# Designing a nanobody against a stress-response A/B barrel protein

How does a binder grip a largely helical surface where aromatic and aliphatic side chains lie among charged ones? It has to cover the nonpolar patches without stranding a charge or hydrogen-bonding group that water would otherwise satisfy. That is the problem posed by this site on a stress-response A/B barrel domain-containing protein from Hyphomicrobiales.

Target sequence, possibly one domain of the full protein: MQHMAVFNLRYAPESSEEASFIKTIEYLGTLQGVKNYKVWRQTGAQADFAFAISMEFETVADFRSYMLNEDHLNFAYDKWYPHIRNSMDINLEEMTDKEVGRP

Starting nanobody (VHH): QVQLQESGGGLVQAGGSLRLSCAASGSISSDDLMGWYRQAPGKEREFVAGIIGDIVTKYADSVKGRFTISRDNAKNTVYLQMNSLKPEDTAVYYCAVVHFEDLPGNTEDAKGYNYWGQGTQVTVSS

Predicted starting complex, target first:
């Protein structure tokens, strides 16, 4: 499954605080069960969110373990939410070939 | 404006348990940070536990594994389940709230909180 968070920061674009936060969130990619971790910059002119992170989990159970893991919760409390103006979680399961009508 | 009312304090023997409640009323969001602080006589007010939203929690090292913070967003109430109580846990326990948009860079710093309850006394006898 795919987990994404799209977000805006409380800091001015291209500020030192922005750069520091982007570096700090690399930590999330090191957590148990996280695969294919990426940090994204929005390039669309009319989008509501300037940044995204994405990661993958082999199973839904692995994702639930990540969400409830103490290291993740402490990071979210200390290092994520104090810097976020707003965000949205996006959790996706790939649709099967049958569901989308592929042979 | 937010008003906070703590309950559940009292006298308990060491090794016992108590459950504190803090009911919040007024303008409060499920995204706001709610937390517990405590102050023993002659000491500074110290962080005990905090919760952002439903599940994002943090604990002071001195209470980790013994205390559990939880939140009922339908009732705007935060709880502190205190197990394996020690005489060192004796203090006045305060509920505090800060709105999400006003979160301080240091979320454990009491100076960053806008709203406080009156406190509830917890006394742990040996």
């Amino acid at each position: 499954m795919q987990h994404m968070a799209v977000f805006n920061l409380r800091y001015a674009p291209e500020s030192s605080e922005e750069a520091s936060f982007i570096k700090t969130i690399e930590y999330l990619g090191t957590l148990q069960g996280v695969k294919n971790y990426k940090v994204w910059r929005q390039t669309g002119a009319q989008a509501d969110f300037a940044f995204a992170i994405s990661m993958e989990f082999e199973t839904v159970a692995d994702f639930r373990s990540y969400m409830l893991n103490e290291d993740h919760l402490n990071f979210a409390y200390d290092k994520w939410y104090p810097h976020i103006r707003n965000s949205m979680d996006i959790n996706l399961e790939e649709m099967t070939d049958k569901e989308v009508g592929r042979p | 404006q937010v008003q906070l009312q703590e309950s559940g304090g009292g006298l308990v023997q060491a090794g016992g348990s108590l459950r504190l409640s803090c009911a919040a009323s007024g303008s409060i969001s499920s995204d706001d940070l709610m937390g517990w602080y405590r102050q023993a006589p002659g000491k500074e007010r110290e962080f005990v536990a905090g919760i952002i939203g439903d599940i994002v929690t943090k604990y002071a090292d001195s209470v980790k594994g013994r205390f559990t913070i939880s939140r009922d967003n339908a009732k705007n109430t935060v709880y502190l389940q205190m197990n394996s109580l020690k005489p060192e846990d004796t203090a006045v326990y305060y509920c505090a709230v800060v709105h999400f948009e006003d979160l301080p860079g240091n979320t454990e710093d009491a100076k960053g909180y806008n709203y406080w309850g009156q406190g509830t006394q917890v006394t742990v006898s040996s």

All structures and outcomes here are predicted by a model, and none has been checked by experiment.

The site takes in the target's helical residues from Met67 to His83, along with Arg10, Tyr11 and Ile84 in loops and Arg85 in a strand. Numbering runs sequentially along each chain and follows no antibody scheme. Each step makes one mutation in the parent, meaning the best design so far, and is judged against that parent.

1. What happens with K58Q? The binder's Lys58, in CDR2, lies against the target's Tyr77 and Asp78 and forms a salt bridge with the aspartate. Computed binding goes down sharply, and the parent keeps its lysine. The model cannot place the variant reliably, so there are no new contacts to read. Glutamine is polar but neutral, and losing the ion pair is probably part of the cost.

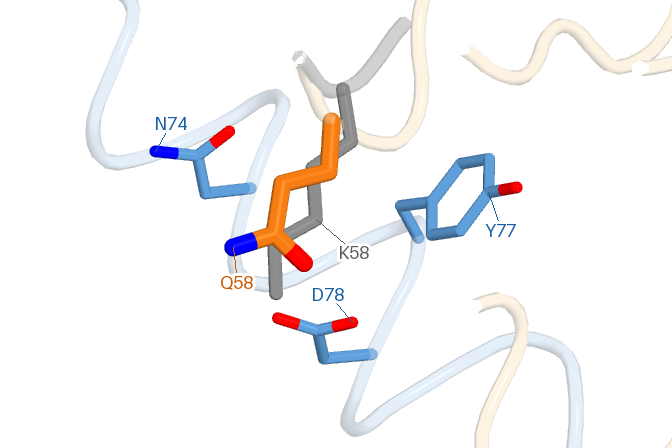
K58Q overlaid on the parent's pose near Asn74, Tyr77 and Asp78, with the old side chain gray, the new one orange and target residues blue. These views use one predicted model apiece and draw its polar contacts as dashes; the description keeps to bonds found in a majority of the models.

2. How does F100D fare? Phe100, in the binder's CDR3, rests against the target's Tyr81 and makes a backbone hydrogen bond to Arg10. The variant underperforms badly in silico and is dropped. Its position on the target is uncertain. A backbone bond needs no particular side chain, so the likelier problem is trading an aromatic ring for a small, charged group that cannot cover Tyr81.

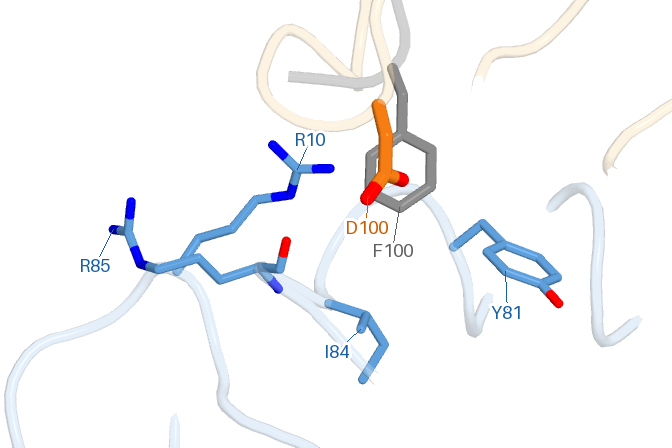
F100D with the target's Arg10, Tyr81, Ile84 and Arg85.

3. What does K58R do? The binder's Lys58 again starts out touching the target's Tyr77 and paired with Asp78. Predicted affinity is far lower, so lysine stays. No dependable bound structure emerges, even though arginine keeps the positive charge. Taken with step 1, this suggests that charge alone is insufficient, and that lysine's slim chain and compact tip fit where a broad guanidinium group does not.

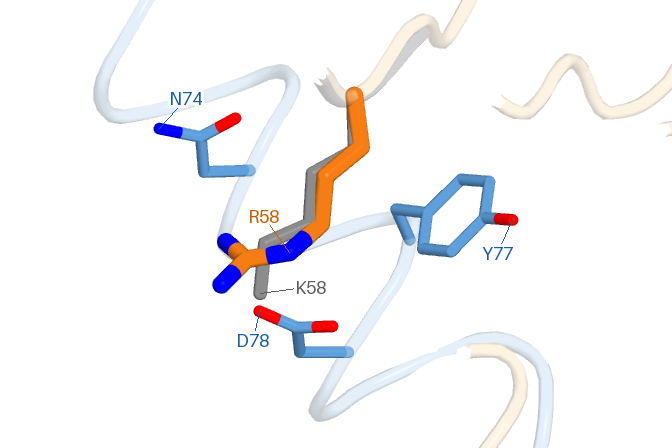
K58R overlaid on the parent's pose, beside the target's Asn74, Tyr77 and Asp78.

4. What is the effect of T107S? Thr107, in the binder's CDR3, sits against the target's Tyr77. The predicted effect is strongly negative, and the mutation is discarded. The model finds no convincing way to dock the variant. Serine keeps the hydroxyl but lacks threonine's methyl group, which may both cover the tyrosine and restrict the loop's motion.

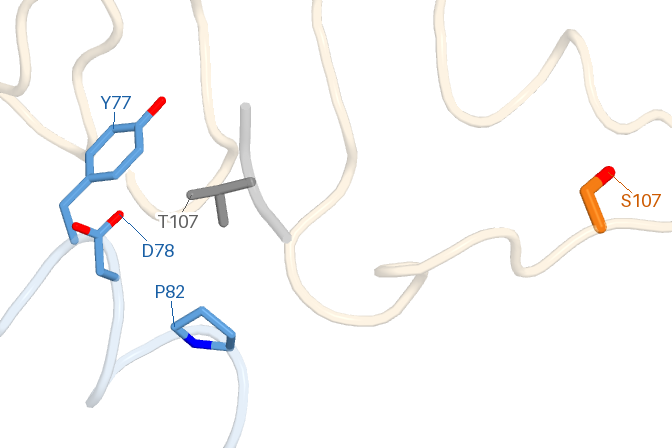
T107S overlaid on the parent's pose, with the target's Tyr77, Asp78 and Pro82.

5. What follows from L103I? Leu103, in the binder's CDR3, contacts the target's Tyr81 and Pro82. The variant outperforms the parent in silico and replaces it. Ile103 keeps the Pro82 contact, gives up Tyr81 and gains a backbone hydrogen bond to Arg10. Elsewhere, the binder's Glu108 no longer lies close to the like-charged Asp78 of the target. Isoleucine branches nearer the backbone than leucine, which may reshape the loop enough to explain both the new bond and the eased repulsion.

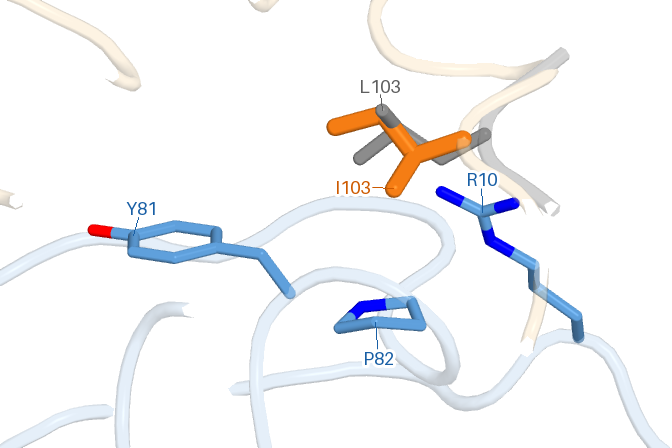
L103I with the target's Arg10, Tyr81 and Pro82.

6. How does the model respond to E101R? The binder's Glu101, in CDR3, makes a backbone hydrogen bond to the target's Arg10. By the model, this variant is much less likely to bind, and Glu101 remains. The bound arrangement is left unresolved. Although the original bond involves backbone, reversing the charge would bring a positive side chain near Arg10, and repulsion is a plausible cause.

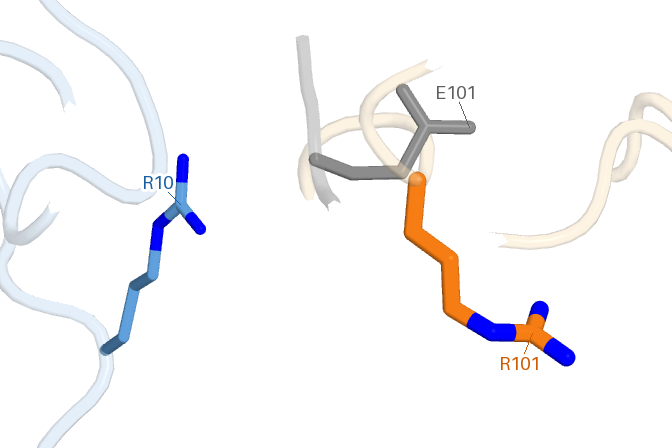
E101R overlaid on the parent's pose, next to the target's Arg10.

7. What comes of I52V? Ile52, in the binder's CDR2, touches both Tyr77 and Tyr81 of the target. Computed binding falls steeply, so the parent is unchanged. The variant has no trustworthy placement. Valine is only one carbon shorter, which suggests that isoleucine's full reach is needed to fill the space by the tyrosine rings.

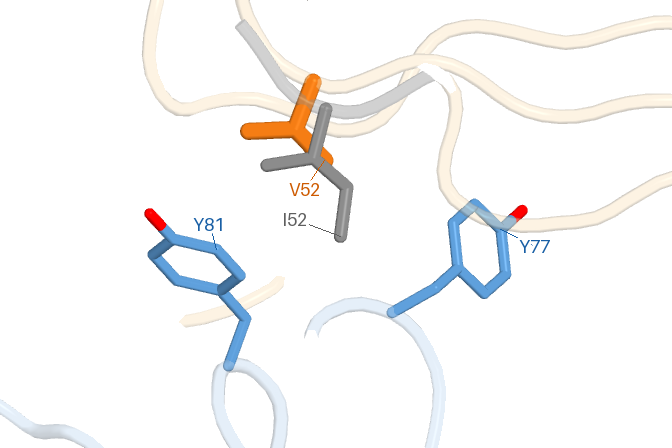
I52V overlaid on the parent's pose, with the target's Tyr77 and Tyr81.

8. Where does I55F lead? Ile55, in the binder's CDR2, only grazes the target's Met67 and Leu73. Predicted affinity is higher, and the mutation joins L103I in the parent. Phe55 now sits firmly against both residues. Its larger ring appears to span a gap that isoleucine leaves open, burying hydrophobic surface on side chains that need no polar partner.

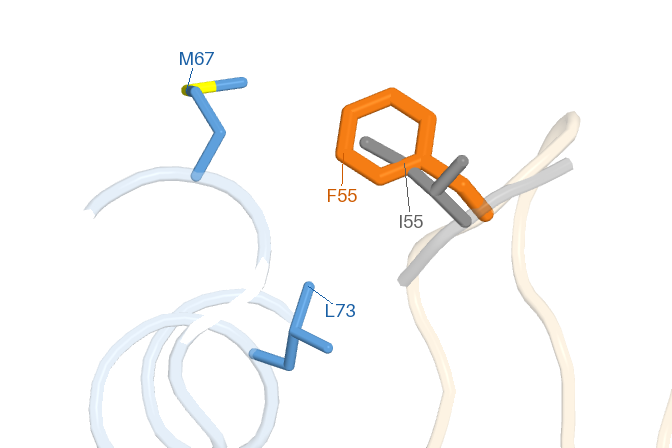
I55F with the target's Met67 and Leu73.

9. What happens with I103E? The binder's Ile103 lies against the target's Pro82 and has a backbone hydrogen bond to Arg10. The predicted effect is large and negative, so isoleucine is retained. The model settles on no clear complex. A nearby arginine might seem a partner for glutamate, but leucine and isoleucine both cover Pro82, and a carboxylate is probably costly to strip of water there.

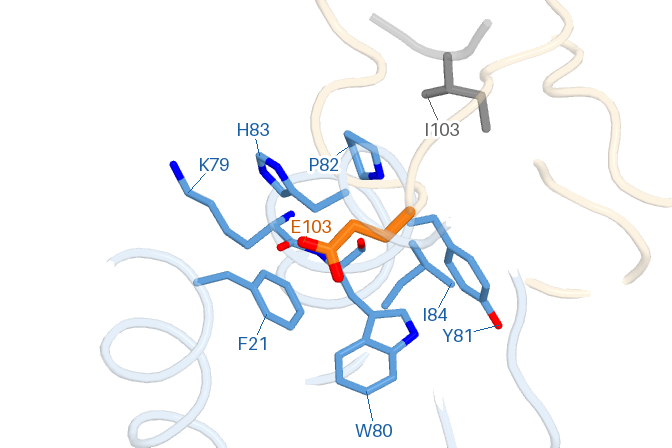
I103E overlaid on the parent's pose, among the target's Phe21, Lys79, Trp80, Tyr81, Pro82, His83 and Ile84.

10. How does P104W fare? Pro104, in the binder's CDR3, makes only glancing contact with the target's Pro82. The variant falls far behind the parent in silico and is set aside. It cannot be positioned with confidence, and so faint a contact does not explain the loss. Proline restricts the backbone, so it may hold the neighboring residues in place in a way that tryptophan cannot.

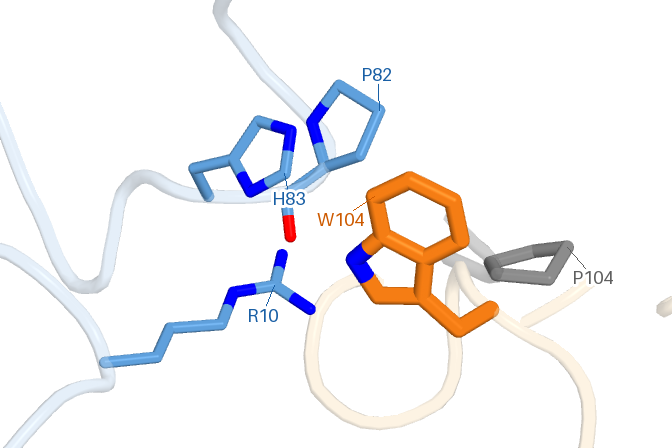
P104W overlaid on the parent's pose, near the target's Arg10, Pro82 and His83.

11. What does T107V do? In the current parent, the binder's Thr107 touches the target's Tyr77 and also hydrogen-bonds to Asp78. Computed binding goes down, though less than with serine in step 4, and threonine stays. Val107 keeps Tyr77 and adds contact with Pro82, but has no hydroxyl to offer Asp78. The two substitutions together suggest that the branched shape matters most and that the hydroxyl is worth more than the extra nonpolar contact.

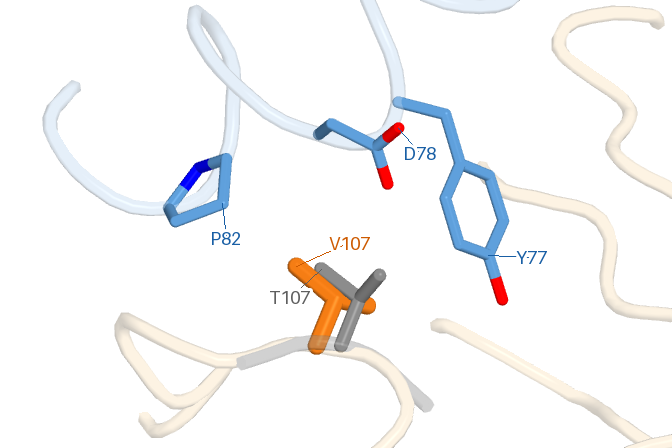
T107V with the target's Tyr77, Asp78 and Pro82.

12. What is the effect of L33F? Leu33, in the binder's CDR1, rests on the target's Tyr77. Predicted affinity is much lower, and the mutation is not kept. The model offers no reliable geometry for the pair. Several binder side chains already surround Tyr77, so a larger, rigid ring may crowd them or the tyrosine itself.

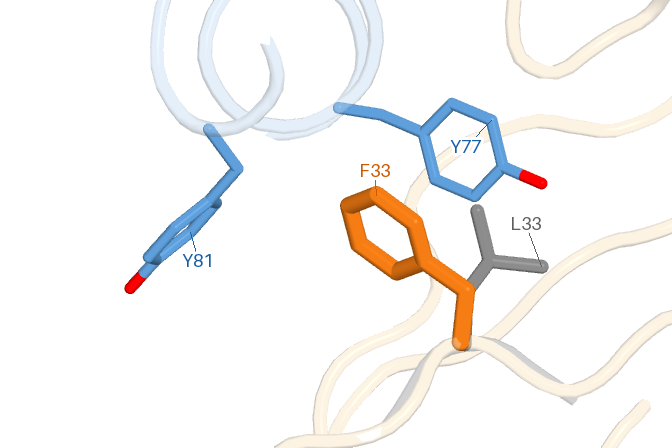
L33F overlaid on the parent's pose, with the target's Tyr77 and Tyr81.

13. What comes of V56I? Val56, in the binder's CDR2, contacts the target's Ala76, Tyr77 and Tyr81. Computed binding is essentially unchanged, and the parent keeps valine. Ile56 touches the same residues. There seems to be room for the extra carbon, but little additional surface for it to bury.

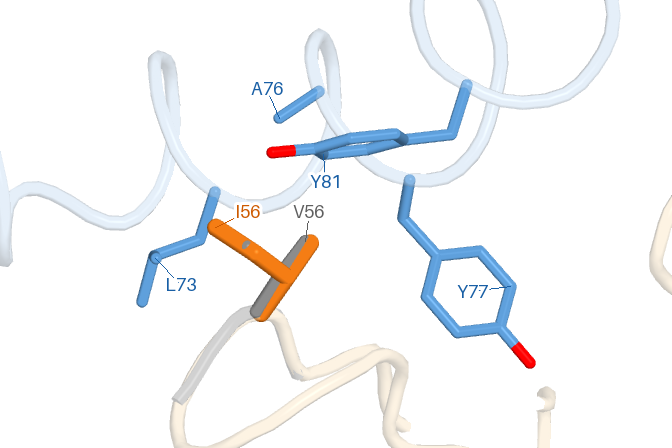
V56I with the target's Leu73, Ala76, Tyr77 and Tyr81.

14. How does the model respond to G105L? Gly105, in the binder's CDR3, just brushes the target's Asp78 and Pro82. The predicted effect is positive, and this variant becomes the parent. Leu105 settles against Pro82. The gain probably comes from covering more of that nonpolar ring, and replacing a flexible glycine may also steady the loop.

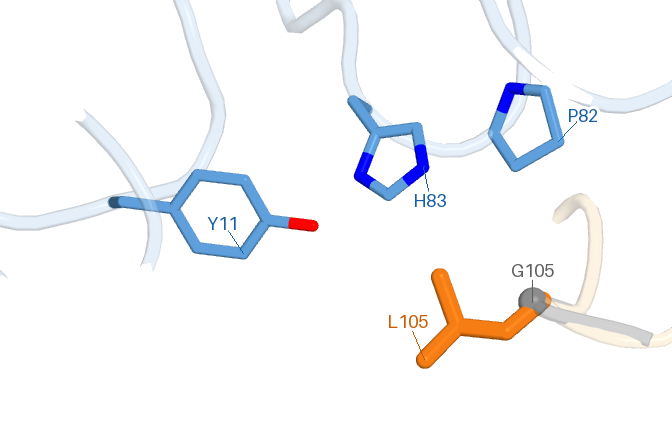
G105L with the target's Tyr11, Pro82 and His83.

15. What follows from P104S? The binder's Pro104 still has only marginal contact with the target's Pro82. The model rates the variant far less likely to bind, so proline remains. Its docking is too uncertain to interpret. Since small, polar serine and bulky tryptophan both incur large losses, the likeliest shared cause is removal of proline's constraint on the backbone.

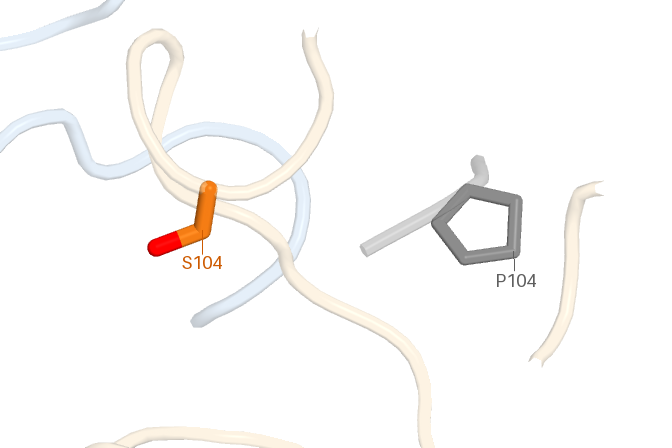
P104S overlaid on the parent's pose, with no target residue close enough to be drawn.

16. Where does Y113V lead? Tyr113, in the binder's CDR3, lies at the fringe of the interface and skims the target's Tyr77. The variant performs about the same in silico, and the parent stands. Val113 makes no consistent contact with the target, which suggests that the tyrosine contributes little to begin with.

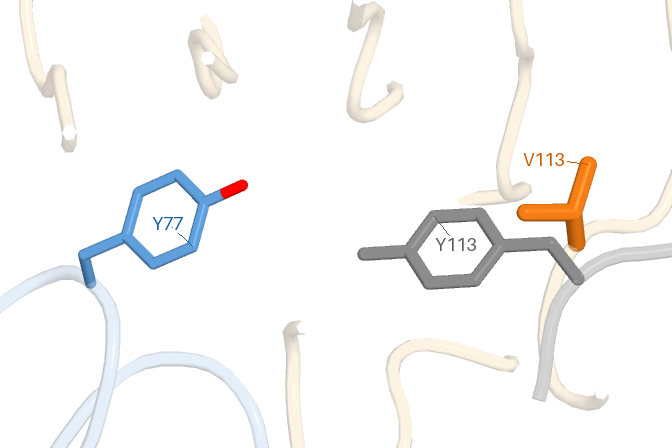
Y113V with the target's Tyr77.

The best design overall is the one from step 14, carrying I55F/L103I/G105L. It far outperforms the starting nanobody in silico, and its interface is predicted with confidence.

Final nanobody: QVQLQESGGGLVQAGGSLRLSCAASGSISSDDLMGWYRQAPGKEREFVAGIIGDFVTKYADSVKGRFTISRDNAKNTVYLQMNSLKPEDTAVYYCAVVHFEDIPLNTEDAKGYNYWGQGTQVTVSS

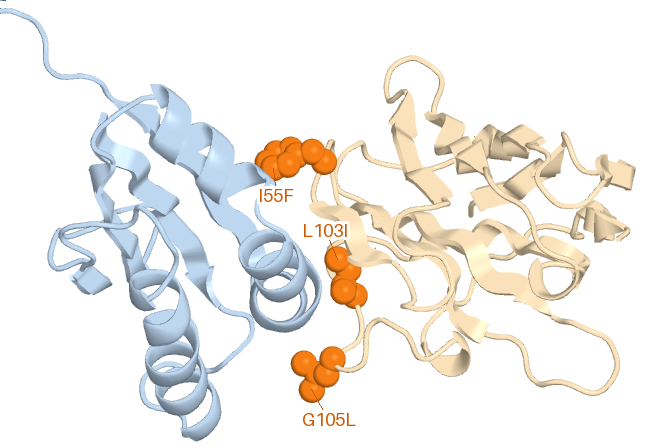
The whole final complex, with the target pale blue, the binder pale orange and the side chains that differ from the start as orange spheres.

What does this target want from a binder? The predictions favor closely fitted, mostly nonpolar cover for its Tyr77 and Tyr81. The binder supplies this through Leu33, Ile52, the aromatic Phe100, which also reaches the target's Ile84, and either valine or isoleucine at position 56. They also favor filling out loose contacts with hydrophobic side chains: Phe55 against the target's Met67 and Leu73, and Ile103 and Leu105 against its Pro82.

Among polar contacts, the model prefers the binder's Lys58 and Thr107 as partners for the target's Asp78. The target's Arg10 takes backbone hydrogen bonds from binder positions 100, 101 and 103, probably helped by the loop shape that Pro104 imposes. The binder's framework Lys64 pairs with the target's Glu70, although no step probes its importance.

The predictions argue against acidic side chains at binder positions 100 and 103, arginine at 101, and replacing Pro104. They also warn against treating a conservative swap as safe around Tyr77 and Asp78, where extra bulk at position 33, a missing carbon at 52 or 107, or a different positive group at 58 each brings a large computed loss.